The target was the molybdopterin converting factor small subunit from Acetobacteraceae, or possibly one domain of it.

Target sequence: MLNIELQYFAQLQDEAGRAHEIRQTQALTATALYDELRNAYGFALEPACMRVAINAAFAPWEQSLAEGDHVACIPPATGG

Starting minibinder sequence: PSEEELKKMSEEDLYKELDKLAEKYVKEGKMSEAFAKSYKKAYKEIKEETGGNEEKIKKRLIFFALIFFLVASQ

The predicted pose of the binder on its target:
């Protein structure tokens, strides 16, 4: 069981109804964590359409999570 | 400002810095308005959750600044 700090941006804040949370999870990767969040909040965006940052650095979705990681779910940031 | 410079700033000055970064990066086309204003809701929530704990609030604001720098460098 890991305690992960989550930060939501843009539409994810509206879909979650909150800007951030600390979540206890059995997810071992960023992908598994995001899947859990999709089940909980119904996020529309697929991981392929987003970036994830762990501890303020872009990370691959397959990256293993560690206790106390700060995970930012980053939807497309530019409007073009 | 660098992360070290951000750590020295007050909570009020950090929030004002985020306002400036958000406006700058939106004008430069590096961020949408929706993304850039994400710190506002988070600020309200962390203040309520922590009872106004300045250290915890500052850590969250600095995190936003670092994410803004990260995204804008794309």
């Amino acid at each position: 069981m890991l305690n992960i700090e989550l930060q939501y941006f843009a539409q994810l804040q509206d879909e979650a109804g909150r800007a951030h949370e600390i979540r206890q999870t059995q997810a071992l990767t960023a992908t598994a964590l995001y899947d859990e969040l999709r089940n909980a909040y119904g996020f529309a965006l697929e991981p392929a359409c987003m970036r994830v940052a762990i501890n303020a650095a872009f990370a691959p979705w397959e990256q293993s999570l560690a206790e106390g990681d700060h995970v930012a779910c980053i939807p497309p940031a530019t409007g073009g | 400002p660098s992360e070290e410079e951000l750590k020295k700033m007050s909570e009020e000055d950090l929030y004002k810095e985020l306002d400036k970064l958000a406006e700058k990066y939106v004008k430069e086309g590096k961020m949408s308005e929706a993304f850039a204003k994400s710190y506002k809701k988070a600020y309200k929530e962390i203040k309520e959750e922590t009872g106004g704990n300045e250290e915890k609030i500052k850590k969250r604001l600095i995190f936003f600044a670092l994410i803004f720098f990260l995204v804008a460098s794309q």

All structures and effects on binding described here were computed, not measured.

## Round 1: M31→A and R60→H

The binder's loop residue M31 grazed target A77 and T78, while R60 in helix 4 formed a salt bridge with target E5 and hydrogen bonds with Q7 and H20. The takeaway for M31→A with R60→H was that predicted binding held steady, and the parent sequence was kept. H60 hydrogen-bonded to target E5, and binder K59 took over the salt bridge, perhaps compensating for the arginine.

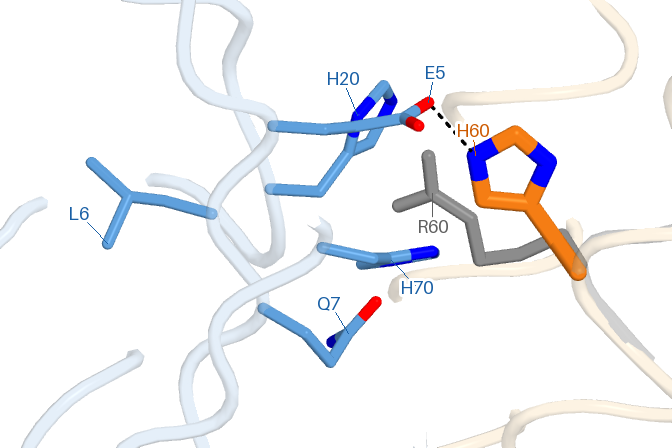
R60→H is shown with the old side chain in gray, the new one in orange and target residues, including E5, Q7 and H20, in blue. Each close-up shows one of several predicted models, with close polar atoms joined by dashes; some don't hold up in repeat predictions, and the text doesn't count them.

## Round 2: K41→Y and L70→K

Binder K41 in helix 3 lay against target Q13, R18 and A19, and L70 in helix 4 against target A57 and F58. In the model, K41→Y with L70→K seemed binding-neutral, and neither was retained. Y41 added a hydrogen bond to the target G17 backbone, while K70 met target A56 and F58. Both side chains were probably long enough to preserve the packing.

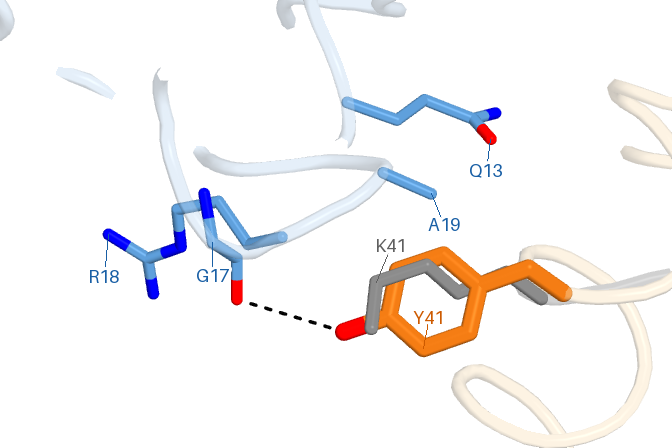
K41→Y is shown beside target Q13, G17, R18 and A19.

## Round 3: F35→W and E45→I

In binder helix 3, F35 contacted target F9, I74, P75 and A77, while E45 rested on target R18 and A19 and hydrogen-bonded to the A19 backbone. For F35→W with E45→I, predicted binding was far lower, and both were discarded. W35 gained contacts, but I45 scarcely reached target A19, and binder K41 traded its packing for a salt bridge with target D14. Loosening at this target loop may have outweighed the gains, although the larger ring could also have contributed.

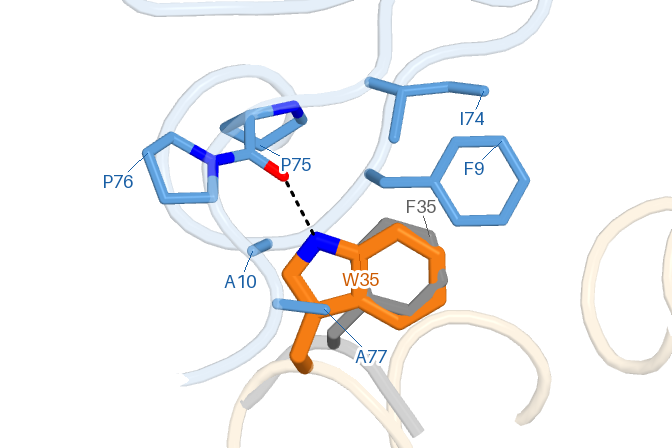
F35→W is shown among target F9, A10 and I74 to A77.

## Round 4: M31→I and V71→I

Binder M31 lightly touched target A77 and T78, and V71 in helix 4 contacted target I74. The prediction for M31→I with V71→I was that binding deteriorated sharply, so the parent sequence stood. I71 kept its contact, but I31 had none that persisted, and binder S32 and F35 lost a backbone hydrogen bond and packing, respectively, with target A77. Either substitution might have displaced this edge of the interface.

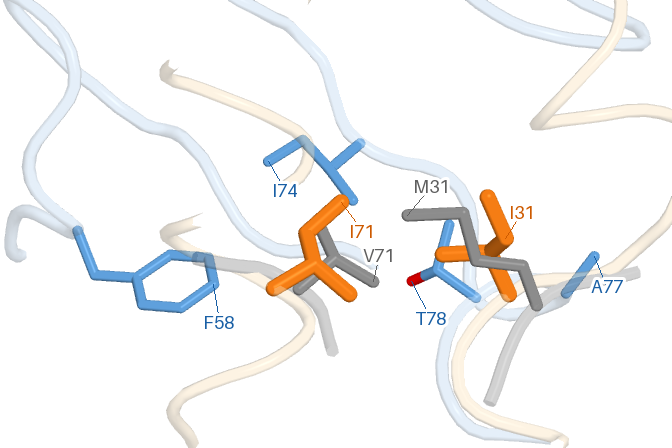
V71→I and M31→I are shown with target F58, I74, A77 and T78.

## Round 5: K41→R and K59→R

Binder K41 lay along target Q13, R18 and A19, whereas K59 in helix 4 had no stable contact. K41→R with K59→R seemed to help modelled binding, and the pair entered the parent sequence. R41 kept the packing and added a salt bridge with target D14 and hydrogen bonds to the Q13 and G17 backbones. As R59 remained unengaged, the likelier cause was the guanidinium group of R41, which can reach several acceptors at once.

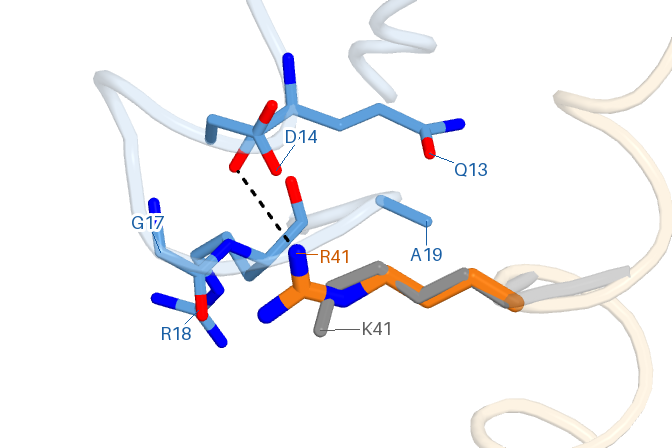
K41→R is shown beside target Q13, D14 and G17 to A19.

## Round 6: E5→D, A34→S and S73→A

The binder's own E5 in helix 1 and S73 in helix 4 lacked stable target contacts, and A34 in helix 3 only brushed target A10. For E5→D, A34→S and S73→A together, predicted binding was higher, and all were carried forward. S34 brushed target A10 and Q11, and the others stayed unengaged, so the contacts did not explain the gain.

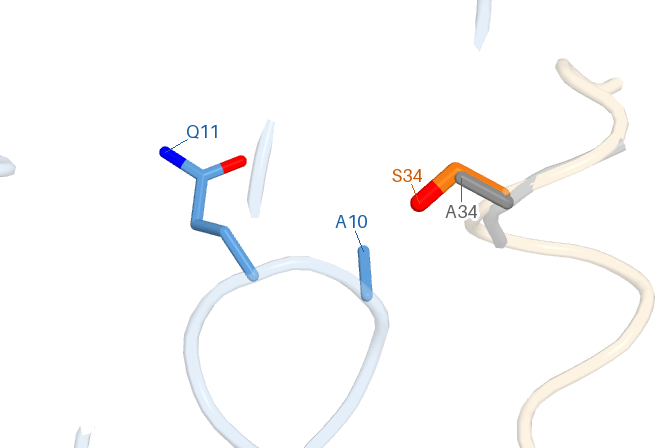
A34→S is shown near target A10 and Q11.

## Round 7: I46→A, K56→A and A65→I

Binder I46 in helix 3 now only grazed target H20, while K56 and A65 in helix 4 had no lasting contacts. The takeaway for I46→A, K56→A and A65→I was that computed binding held steady, leaving the parent sequence unchanged. None of the new residues engaged the target. Binder E49 lost its hydrogen bond to target H20 and R60 its salt bridge with target E5, suggesting that both interactions were dispensable.

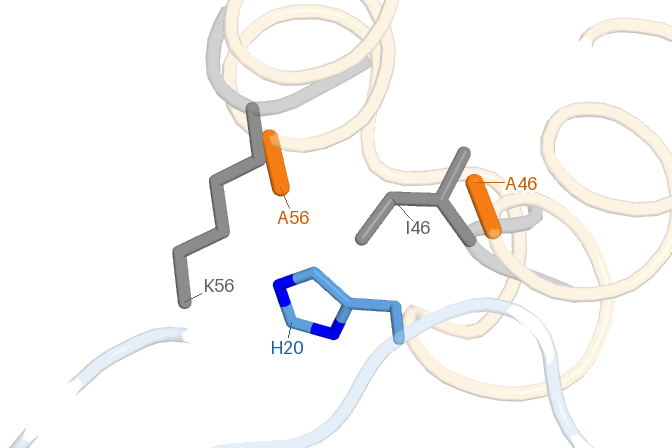
I46→A and K56→A are shown with target H20.

## Round 8: K30→V, R59→N and R60→N

Binder loop residue K30 skimmed target A77 and T78, R59 was unengaged, and R60 contacted target E5, Q7 and H20. K30→V, R59→N and R60→N together seemed binding-neutral in the prediction and were not kept. V30 and N59 behaved like their predecessors, while N60 retained only a hydrogen bond to target Q7. Gains elsewhere, including binder F63 against target N55, may have offset the losses.

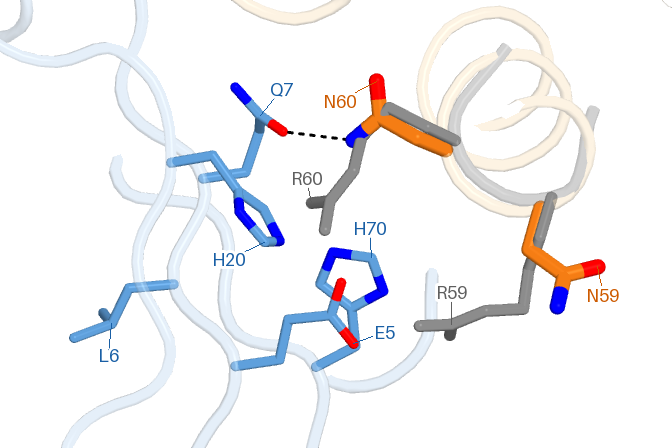
R60→N and R59→N are shown with target E5, Q7, H20 and H70.

## Round 9: S34→N, F35→V and L70→M

Binder S34 brushed target A10 and Q11, F35 sat among target F9, I74, P75 and A77, and L70 covered target A57 and F58. For S34→N, F35→V and L70→M, expected binding was much lower, and the set was dropped. N34 and M70 both gained packing, but V35 reached only target F9 and P75. Valine was probably too small to replace the ring.

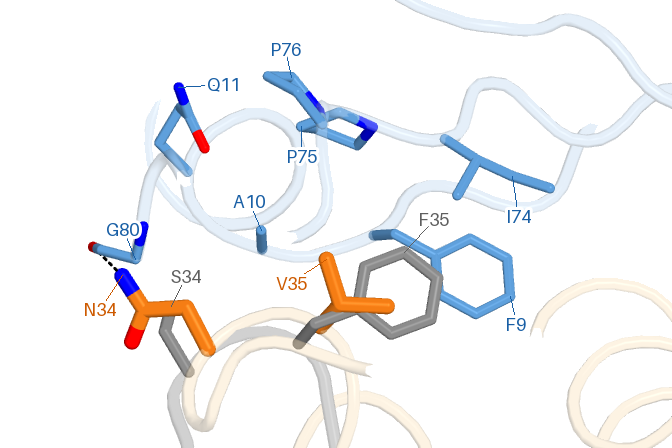
F35→V and S34→N are shown with target F9, A10, Q11, I74 and P75.

## Round 10: R60→K and I67→H

In binder helix 4, R60 engaged target E5, Q7 and H20, and I67 rested on target F9. The result for R60→K with I67→H was that predicted binding deteriorated, so neither was adopted. K60 lost the hydrogen bond to target Q7. H67 bonded to target Q7 and the A56 backbone and packed widely, but binder F63 lost contact with target Q7 and A72. Since position 60 had tolerated other residues, a polar histidine crowding this largely nonpolar patch was the likelier cause.

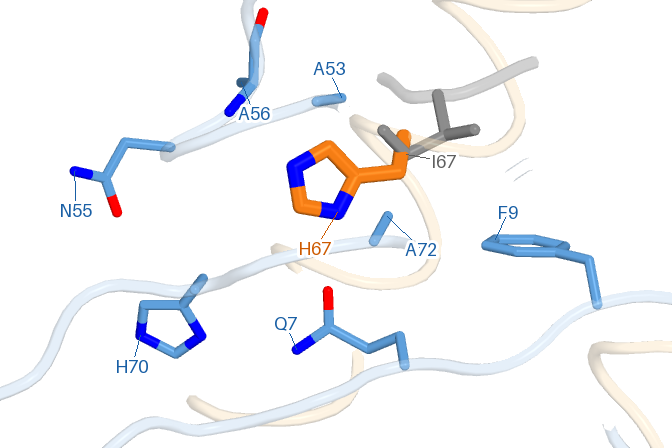
I67→H is shown among target Q7, F9, A56, H70 and A72.

## Round 11: S38→W and F63→L

Binder S38 in helix 3 touched target F9 and hydrogen-bonded with A10 and Q13, while F63 in helix 4 contacted target Q7, A56, H70 and A72. S38→W with F63→L seemed to hurt modelled binding severely and was rejected. The binder could not be placed reliably, so its new contacts were unknown. Tryptophan may not have fitted the serine's space, and leucine may have underfilled the phenylalanine's.

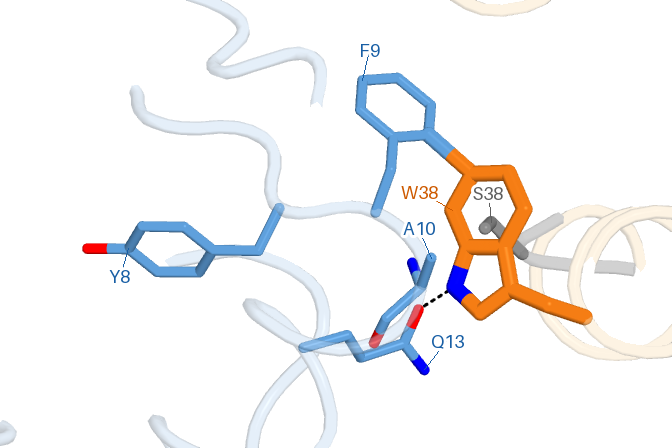
S38→W is shown with target Y8, F9, A10 and Q13.

## Round 12: S38→E, F63→Y and F64→Y

Binder S38 and F63, with the contacts just described, were replaced along with F64, which lay on target Q7 and F9. For S38→E, F63→Y and F64→Y, predicted binding was far lower, and the parent sequence remained. No dependable binding geometry emerged. Burying a charge and two hydroxyl groups could have been costly, but their effects were not separable.

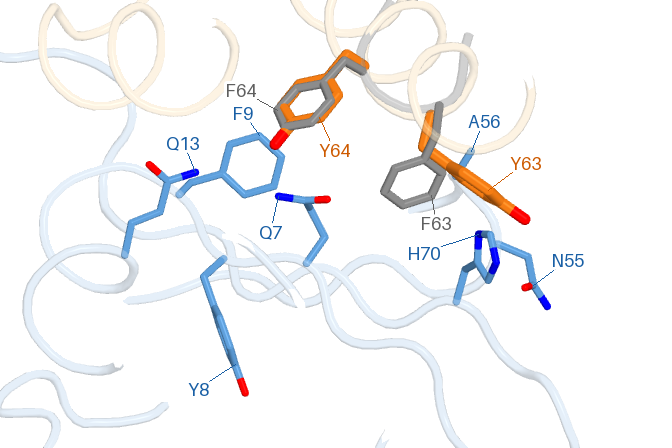
F63→Y and F64→Y are overlaid on the parent's pose near target Q7, F9, A56 and H70.

## Round 13: E45→R, L70→N and Q74→Y

Binder E45 contacted target R18 and A19, L70 covered target A57 and F58, and the terminal Q74 touched target F58 and hydrogen-bonded to R51. The takeaway for E45→R, L70→N and Q74→Y was that computed binding deteriorated greatly, and none was kept. The complex was too uncertain for contacts to be assigned. Repulsion from target R18 and lost nonpolar packing at F58 were both plausible causes.

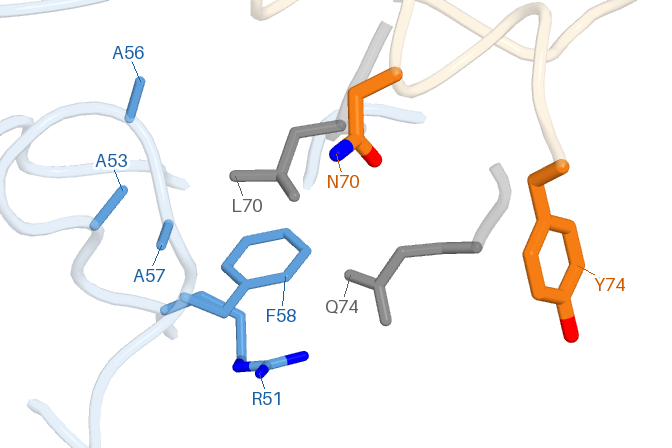
L70→N and Q74→Y are overlaid on the parent's pose near target R51, A57 and F58.

## Round 14: I46→A and F64→L

Binder I46 grazed target H20, and F64 in helix 4 lay against target Q7 and F9. I46→A with F64→L seemed to help predicted binding, and both joined the parent sequence. A46 had no stable contact, while L64 kept both partners. Binder E45 gained a hydrogen bond to the target H20 backbone, R60 also bonded to that histidine, and F63 reached target N55, although some other contacts lapsed. The smaller leucine may have let the helices settle, as I46→A had been part of a neutral set in round 7, but neither was tested alone.

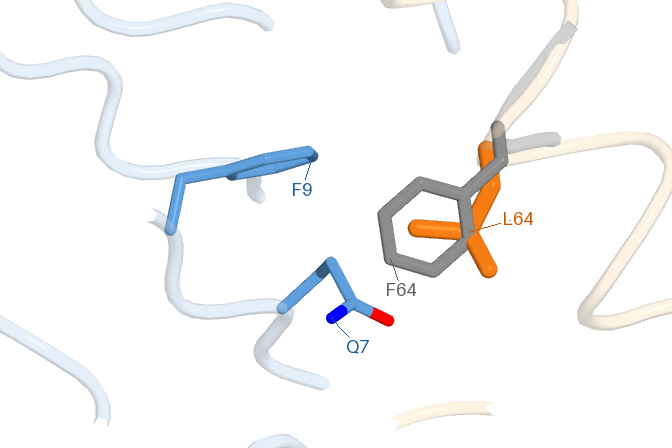
F64→L is shown against target Q7 and F9.

## Round 15: F35→Y, R59→N and R60→T

Binder F35 still contacted target F9, I74, P75 and A77, R59 now formed a salt bridge with target E5, and R60 bonded to target H20. For F35→Y, R59→N and R60→T, modelled binding was much lower, and the set was discarded. Y35 gained target A10 and P76 but lost I74, N59 was unengaged, and T60 only grazed target Q7. Because both arginines had been replaceable in round 8, albeit in an earlier parent, a ring shifted by its hydroxyl was the likelier explanation.

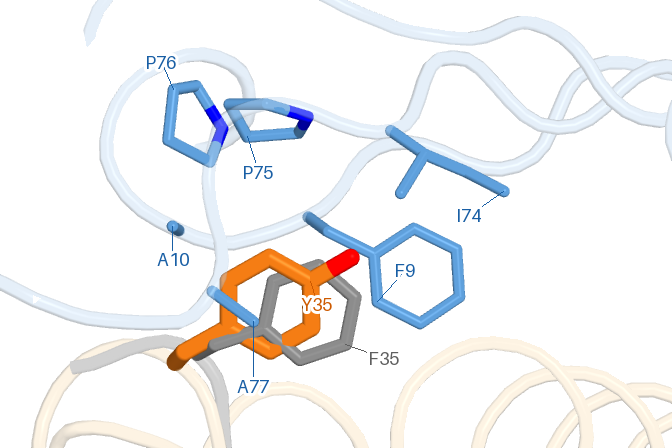
F35→Y is shown among target F9, A10 and I74 to A77.

## Round 16: R41→K and F68→R

Binder R41 bonded to target D14 and the Q13 and G17 backbones, while F68 in helix 4 lightly touched target F9. The prediction for R41→K with F68→R was that binding deteriorated steeply, so the parent sequence stood. K41 retained only packing against target Q13, and R68 had no lasting contact. This supported the inference from round 5, although a charge at position 68 might also have disturbed the binder.

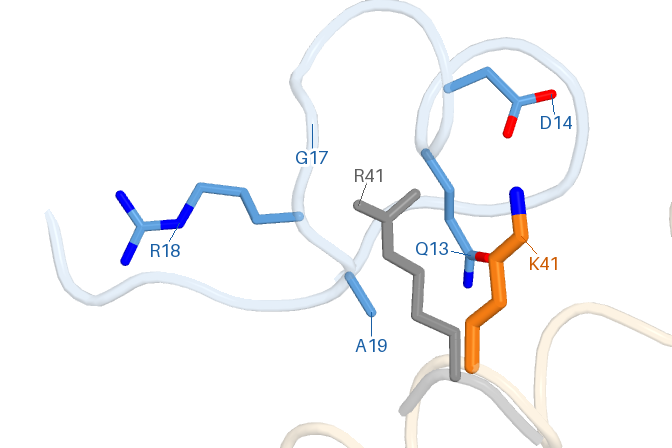
R41→K is shown beside target Q13, D14 and G17 to A19.

## Round 17: G29→H and E45→L

Binder loop residue G29 skimmed target T78, and E45 lay on target R18 and A19 while bonding to the A19 and H20 backbones. G29→H with E45→L seemed to hurt predicted binding, and neither was retained. H29 had no stable contact. L45 kept the packing without the hydrogen bonds, and binder R41 lost its bonds to the target backbone, suggesting that E45 and R41 had secured this loop together.

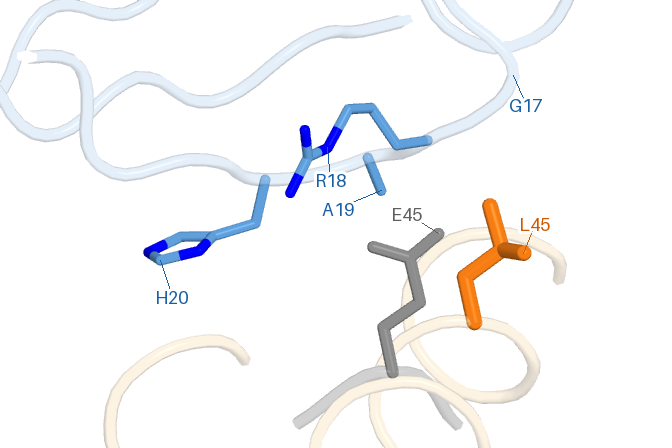
E45→L is shown beside target G17 to H20.

## The final design and the target's preferences

The best design came from round 14 and carried E5→D, A34→S, K41→R, I46→A, K59→R, F64→L and S73→A. It was predicted to bind far better than the starting sequence, with a confidently modelled interface.

Final sequence: PSEEDLKKMSEEDLYKELDKLAEKYVKEGKMSESFAKSYKRAYKEAKEETGGNEEKIKRRLIFLALIFFLVAAQ

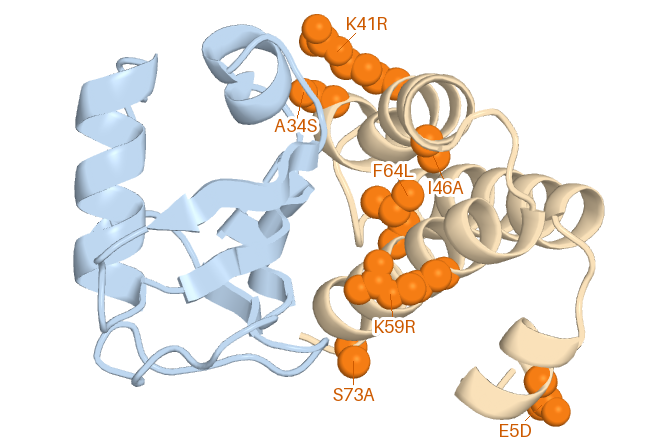
The final complex is shown with the target in pale blue, the binder in pale orange and side chains that differ from the start as orange spheres.

The predictions favored a nonpolar core secured by hydrogen bonds to the target's backbone, although substitutions were always grouped and individual roles remained inferences. The core placed binder F35 among target F9, I74, P75 and A77, F63 near target A56, H70 and A72, and L64 and I67 against target F9. Binder L66, L70 and V71 extended it across target A56 to F58 and I74.

Around this core, the models favored serines at binder positions 32 and 38, bonding to the backbones of target A77 and A10. They also favored arginine at 41 for target Q13, D14 and G17, and glutamate at 45 for the target A19 and H20 backbones. Binder positions 46, 59 and 60 appeared more permissive, and position 70 tolerated lysine. The predictions disfavored variants that replaced F35 or E45, enlarged S38 while altering F63, placed histidine at 67, combined isoleucines at 31 and 71, or paired lysine at 41 with arginine at 68.